# Nanobody variants against ABHD10

The starting design is a 119-residue nanobody modelled against the palmitoyl-protein thioesterase ABHD10 from Hyphomicrobiales, which it grips mainly through CDR3.

Target sequence: MDDTAPTFMEAEGDRIAVRHRAGGAPGIVWLGGYRSDMKGTKAEALDQWAEAGGRAYTRHDYSGHGESGGEFRDGTISRWLGQSLVVLRRFTEGPQILVGSSMGAWIALRMIQELQKAGEGSRIGGLLLLAPAPDFTSDLMEPQLTDALRQDLATRGYIEEHSEYSPEPNIYTRALFEDGARNRVLLGLIDTHCPVHILQGMADPDVPYTHALKLVEHLPADDVTLSLIRDGDHRLSRPQDLAMMIGALEGLVERTR

Starting design: QWQLVESGGGLVQAGGSLRLSCTASGFTGRVYSMGWYRQTAGNEREWVAFITDDGISIYADSVKGRFTISRDNAKNTVYLQMNSLKPEDTAVYYCAAYVKRLFGSEEYWGQGTPVTVSS

Folding the sequences together gives this model.
Amino acid sequence: MDDTAPTFMEAEGDRIAVRHRAGGAPGIVWLGGYRSDMKGTKAEALDQWAEAGGRAYTRHDYSGHGESGGEFRDGTISRWLGQSLVVLRRFTEGPQILVGSSMGAWIALRMIQELQKAGEGSRIGGLLLLAPAPDFTSDLMEPQLTDALRQDLATRGYIEEHSEYSPEPNIYTRALFEDGARNRVLLGLIDTHCPVHILQGMADPDVPYTHALKLVEHLPADDVTLSLIRDGDHRLSRPQDLAMMIGALEGLVERTR
Amino acid sequence: QWQLVESGGGLVQAGGSLRLSCTASGFTGRVYSMGWYRQTAGNEREWVAFITDDGISIYADSVKGRFTISRDNAKNTVYLQMNSLKPEDTAVYYCAAYVKRLFGSEEYWGQGTPVTVSS
């Protein structure tokens, strides 16, 4: 039974908070987004659904996020990927459906590639990708950099972004961009060997819905479904959005048996 | 200190028109998109219309053909022209602004402007 306190583990040199609910297969693994934590609306809806159906469900906070240790500014895609692989291997058995939101979708795609290289591809039975942001460092962040910001990355190794949400600035490091470039998945075909369902809001201001269309072009397998929600935003957290997410997940569970 | 200043609400007869405006100021960043939501008593906020700074506009089916969203980027002001108003359009209308960050956006809400459409 899941409780209000996480389990902590060491992964990739960081103290990682994990919440695991034991239950039936296939299990579900939540992979959160950039600057998100594992107790958001969608992740909690999945926990309630998993409890009601007796489904195994695992979630964690990346280093620098939520209840985990480490500094956010030290994060890279490779570091967060490594942590996610340790969580999957330590807390789950058999085939899992990965539910990846935003950056978490990028992590999910990278996880399946690494598991396939290790001969463990059967550990992933499906992908549910929510507002997916694969390659967001190269494809969504880099085009916005001014010459001044590029100079700051080159000379200081980081840039600062002030916002009204917090007195402290957002920090983006050169390491994040360089590591992101090494983790790109939109360079060629992505063969997941499992069903993929993508939910994307057409009103998403964070990830343009054309980015989801681009991802589909790299997924050549017949078993890819894209659902576009005309008025959906990046969070996809309205009651009707949650119902669509759960319905898509239930469909993937049926197909993974 | 950021602001979203809404105006143009009020009481109007069914079949009439109103024009809402919302001006965004004081944000440290690109106001990528602006839009309107509405809320009736006892219900969740409903998306109405949305426009990006490059002119892509999208409407809820319930208002398509009757409402027009437009934007003056120089003033960071969004307008909602509401024509052929119906009693079911009665709601508090909220301006929303999405301020682009290097990755993602941050969402800001106005205080709301009430619109009443009488039969």

Numbering is sequential along each chain, with no antibody scheme. Binder L102 and F103 sit against a largely hydrophobic target surface that includes Y34, F136, M141 and L145. Binder R101, E106 and Y108 meet the target loop S163–Y165, while binder Y32, Y98 and S105 gather around target P205 on another loop.

All structures and outcomes are computed rather than measured, each effect coming from a comparison of predicted interfaces. Every variant is built on, and compared with, the best design so far, called the incumbent.

## 1. E106→L

In CDR3, binder E106 hydrogen-bonds to target S163 and rests against Y165, close to the like charge of E164. Set against the incumbent, the leucine variant is predicted to bind less well and is dropped.

It has no reliable placement on the target. Leucine cannot make the hydrogen bond, which may matter more than relieving the charge repulsion.

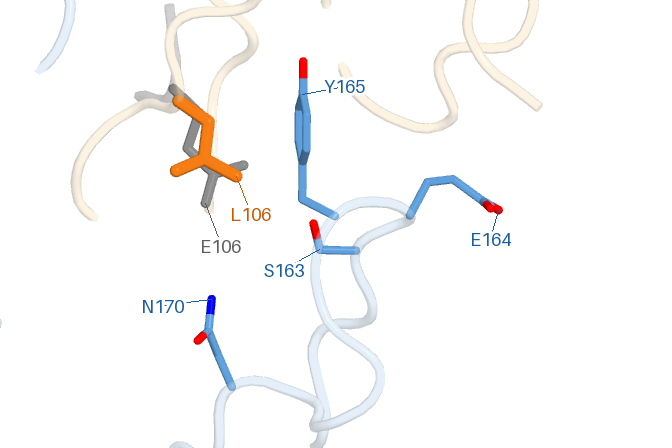
Binder E106→L beside target S163, E164, Y165 and N170, with the old side chain gray, the new one orange and target residues blue. Dashes in these pictures mark polar contacts in a single prediction; a bond that most other predictions lack is treated as absent in the text.

## 2. G26→D/L102→S

Binder G26 in CDR1 grazes target E164. Binder L102 in CDR3 lies against target M141, L145, I159 and Y172, with backbone hydrogen bonds to Q144 and E161. Predicted binding is greatly weakened, and the incumbent stays.

No clear binding mode emerges. Serine could leave the hydrophobic patch uncovered and aspartate could repel target E164, but the effects are not separated.

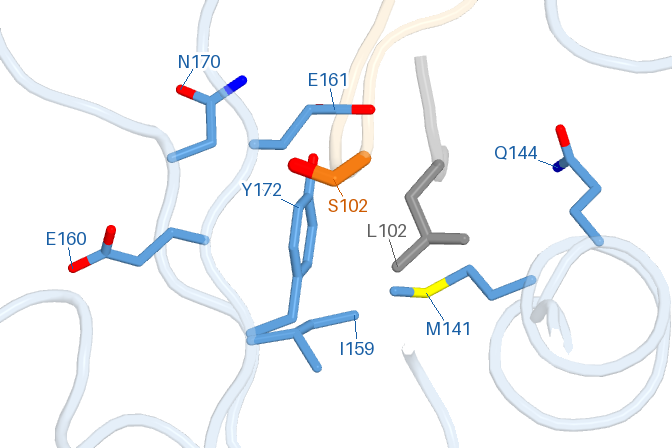
Binder L102→S, laid onto the earlier design's pose, with target M141, Q144, I159, E161 and Y172.

## 3. Y32→F

Binder Y32 in CDR1 leans on target P205. Taken alone, the phenylalanine variant is predicted to bind more tightly, and it becomes the incumbent.

F32 keeps the proline contact, so the contacts do not explain the gain. Losing the hydroxyl may suit this nonpolar spot.

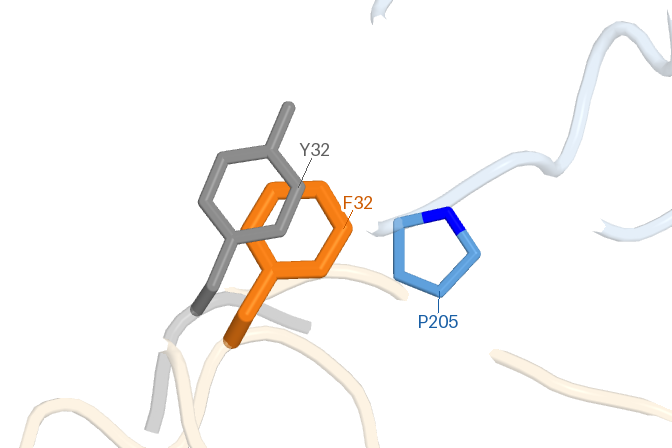
Binder Y32→F beside target P205.

## 4. R101→H/E107→T

In CDR3, binder R101 lies along target E161 and S163 and forms a salt bridge with E164. The backbone of binder E107 hydrogen-bonds to target Y165. Checked in silico, the pair looks like a large downgrade and is not kept.

The binder's position is uncertain. Histidine, shorter and mostly neutral, probably cannot replace the salt bridge, though threonine may contribute to the loss.

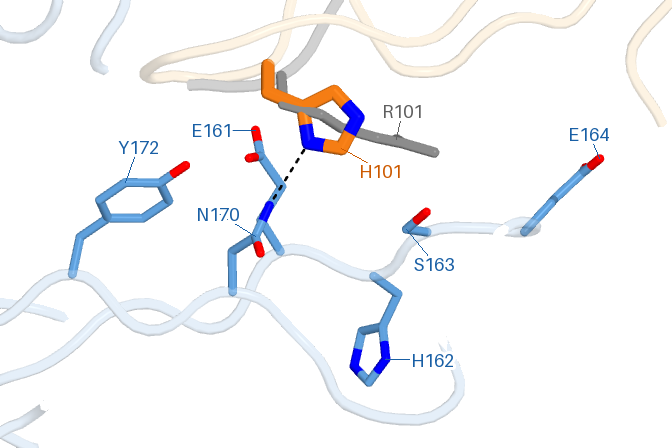
Binder R101→H with target E161, H162, S163 and E164.

## 5. E107→K

This mutation reverses the charge of binder E107, whose backbone bonds to target Y165. In a word, the predicted effect is neutral, and the incumbent stays.

K107 makes the same hydrogen bond, as expected for a contact that does not use the side chain.

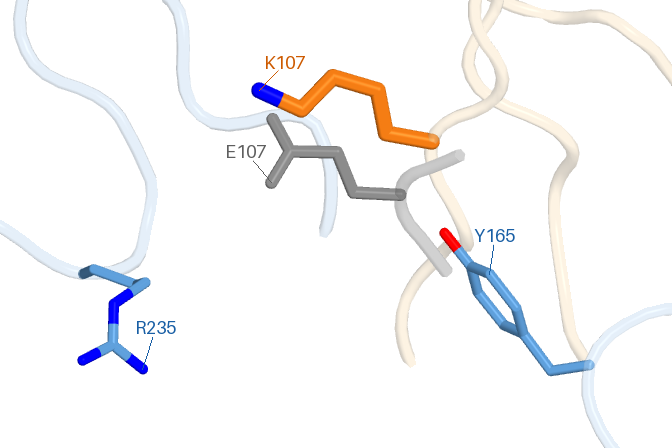
Binder E107→K with target Y165 and R235.

## 6. Y108→V

Binder Y108 in CDR3 hydrogen-bonds to target E164 and covers both E164 and Y165. The change to valine decreases predicted affinity and is dropped.

No dependable complex results. Valine probably lacks the reach to cover this loop, and it has no hydroxyl to offer.

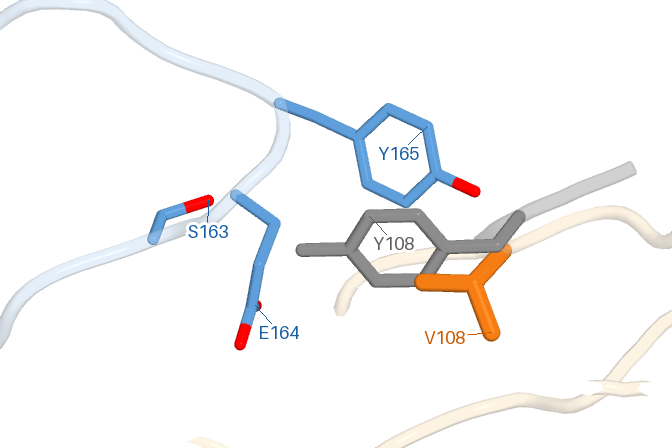
Binder Y108→V with target S163, E164 and Y165.

## 7. G26→A/F32→I

In CDR1, binder G26 brushes target E164, and binder F32 rests on target P205. Against the incumbent, modelled binding is inferior, so neither mutation is kept.

The variant does not settle into a clear position. Branched isoleucine may fit the proline less well than a flat ring, or alanine may restrict the CDR1 backbone.

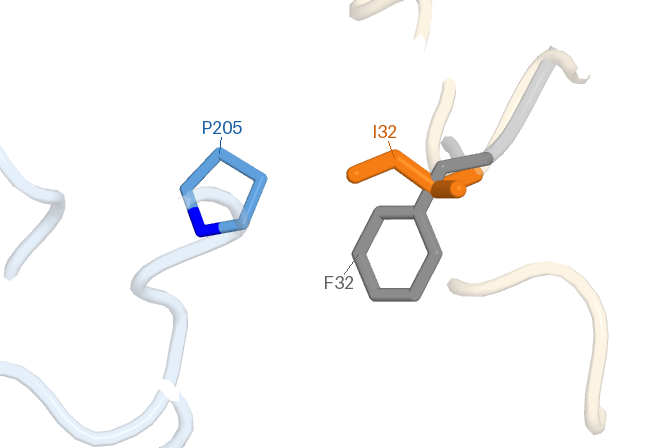
Binder F32→I beside target P205.

## 8. T28→S/I58→S

Binder T28 in CDR1 touches target E164 and hydrogen-bonds to it through backbone and side chain. Binder I58 in CDR2 contacts target A203, R230 and D231. The computed call is improved binding, making this the incumbent.

S28 keeps the hydrogen bonds and touches target H162, while S58 hydrogen-bonds to target D231 and R238. Binder F32 and F50 gain contact with target A203, although binder Y98 leaves target P205. A small polar residue plausibly suits the charged patch facing CDR2, but neither mutation is tested alone.

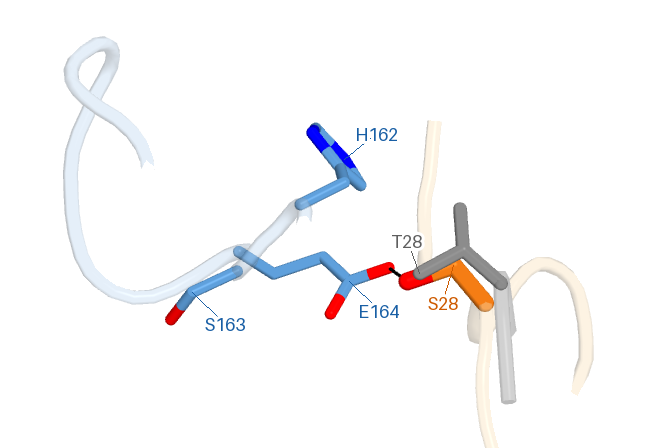
Binder T28→S with target H162, S163 and E164.

## 9. F27→V/F103→L

Binder F27 in CDR1 touches target E164, and binder F103 in CDR3 nestles among target Y34, A133, F136, M141 and V207. Taken together, the mutations are predicted to loosen binding, and the incumbent stays.

V27 makes no consistent contact, and neighbouring S28 loses its bonds to target E164. L103 reaches target Y172 but gives up A133 and V207. Either site could account for the decline.

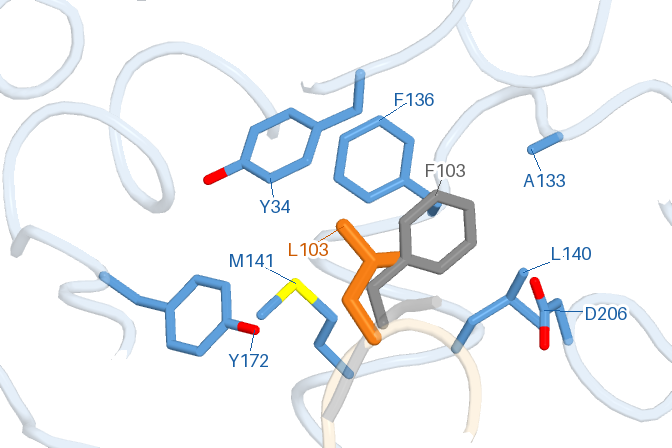
Binder F103→L with target Y34, A133, F136, M141 and Y172.

## 10. F27→R/E106→H

Binder F27 lies against target E164, while binder E106 hydrogen-bonds to target S163 and N170 and contacts Y165. In silico this looks like a major downgrade, and it is discarded.

The modelled placement is unreliable. As with leucine, histidine may disrupt the glutamate's hydrogen bonds, though arginine's share of the loss is unknown.

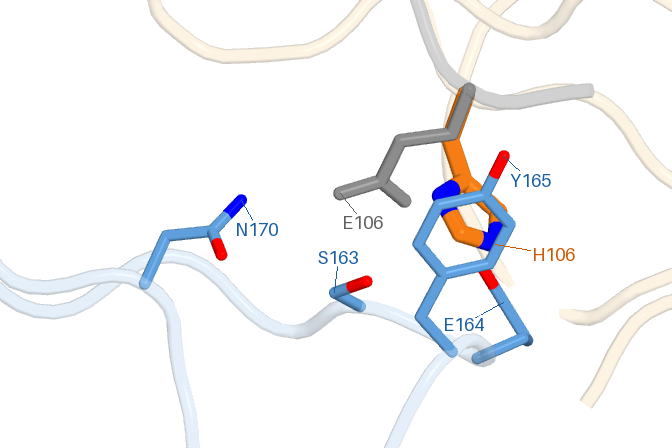
Binder E106→H, laid onto the earlier design's pose, with target S163, E164, Y165 and N170.

## 11. F103→Y

This mutation adds a hydroxyl to binder F103, in the pocket lined by target Y34, A133, F136, M141 and V207. The prediction, in a word, is worse, so F103 stays.

Y103 hydrogen-bonds to target S102 but loses A133 and V207, and binder S58 loses its bond to target D231. Accommodating the hydroxyl may shift the ring at a cost the new bond does not repay.

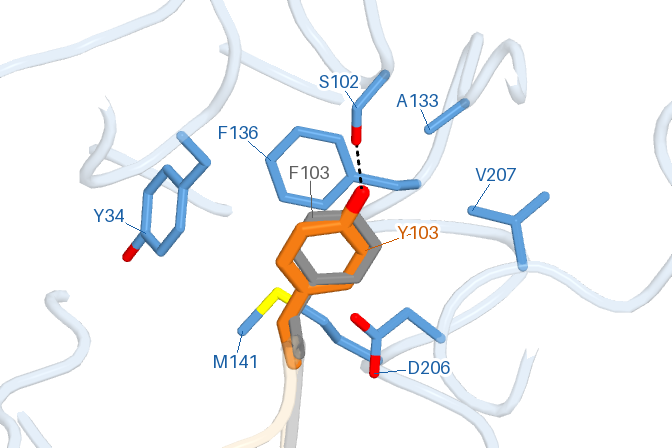
Binder F103→Y with target Y34, S102, A133, F136, M141 and V207.

## 12. F103→M

Flexible methionine replaces binder F103 in the same hydrophobic pocket. The change lowers computed affinity and is not kept.

M103 retains target Y34, F136 and M141 but, like leucine and tyrosine, misses A133 and V207. This suggests that the pocket selects for shape as well as hydrophobicity.

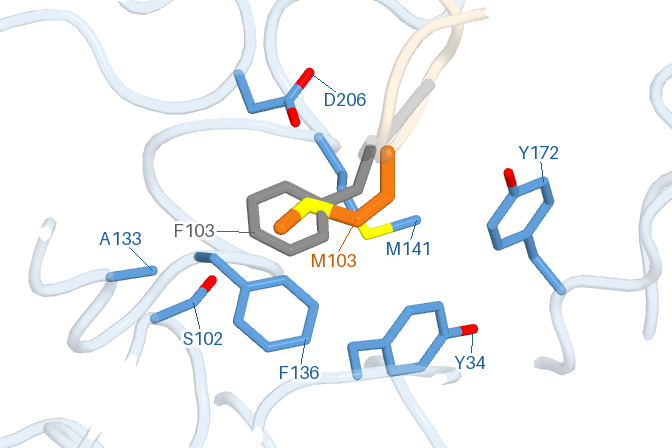
Binder F103→M with target Y34, A133, F136 and M141.

## 13. Y98→I/E107→K

In CDR3, binder Y98 only skims target R235. Binder E107 now forms a salt bridge with that arginine, alongside its backbone bond to target Y165. Set against the incumbent, predicted binding is far superior, and both mutations are carried forward.

I98 sits against target P205, while K107 hardly contacts target Y165. Binder W2 gains a hydrogen bond to target E164 as binder S28 loses its own, and binder F50 and T52 reach target D231 and A203, respectively. The earlier neutral result for E107→K hints that isoleucine helps reseat the binder, but the background has changed and Y98→I is not tested alone.

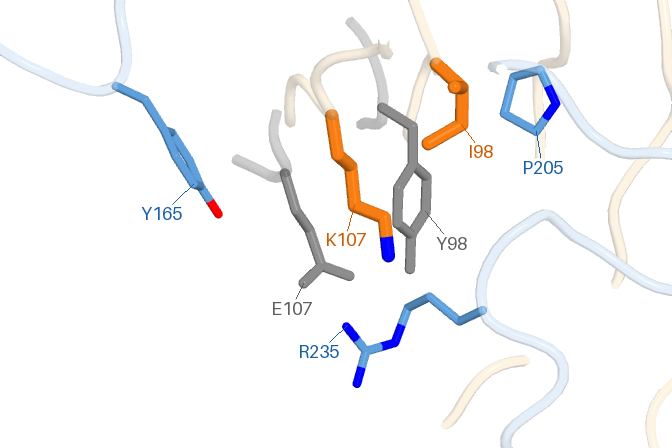
Binder Y98→I/E107→K with target Y165, P205 and R235.

## 14. L102→A/S105→D

In CDR3, binder L102 contacts target Q144, L145, E161 and Y172. Binder S105 touches target P205 and hydrogen-bonds to D206. The pair sharply decreases predicted affinity, and the incumbent stays.

No trustworthy arrangement is found. Alanine removes most of leucine's nonpolar surface, and aspartate brings a like charge toward target D206, so either or both may be responsible.

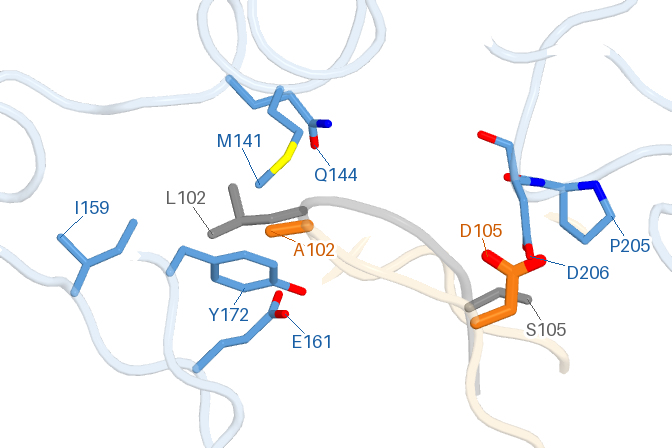
Binder L102→A/S105→D, laid onto the earlier design's pose, with target Q144, E161, Y172, P205 and D206.

## What the target favors

The best design is variant 13, carrying T28→S/Y32→F/I58→S/Y98→I/E107→K. Its interface is modelled with confidence, and it is predicted to bind far better than the start.

Final design: QWQLVESGGGLVQAGGSLRLSCTASGFSGRVFSMGWYRQTAGNEREWVAFITDDGISSYADSVKGRFTISRDNAKNTVYLQMNSLKPEDTAVYYCAAIVKRLFGSEKYWGQGTPVTVSS

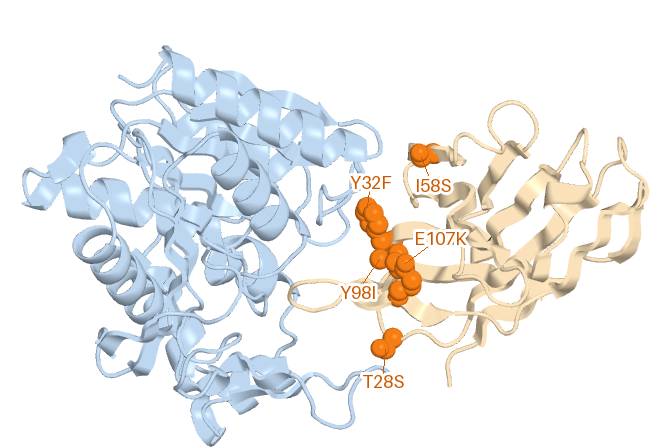
The final complex, with the target pale blue, the binder pale orange and side chains that differ from the start as orange spheres.

The predictions favor a hydrophobic CDR3 tip, with phenylalanine at binder 103 and probably leucine at 102. Around target P205 they favor nonpolar side chains, namely binder F32 and, on paired evidence, I98.

Polar contacts surround this core. Binder R101, E106 and Y108 engage target E161–Y165, while small hydroxyl-bearing residues at binder 105 and 58 bond to target D206 and D231, respectively. Binder position 107 accepts either charge.

The predictions argue against leucine at binder 106, valine at 108, and tyrosine or methionine at 103. Less certainly, because the mutations come in pairs, they disfavor shrinking binder L102, replacing F27 or R101, and placing new acidic residues near target E164 or D206.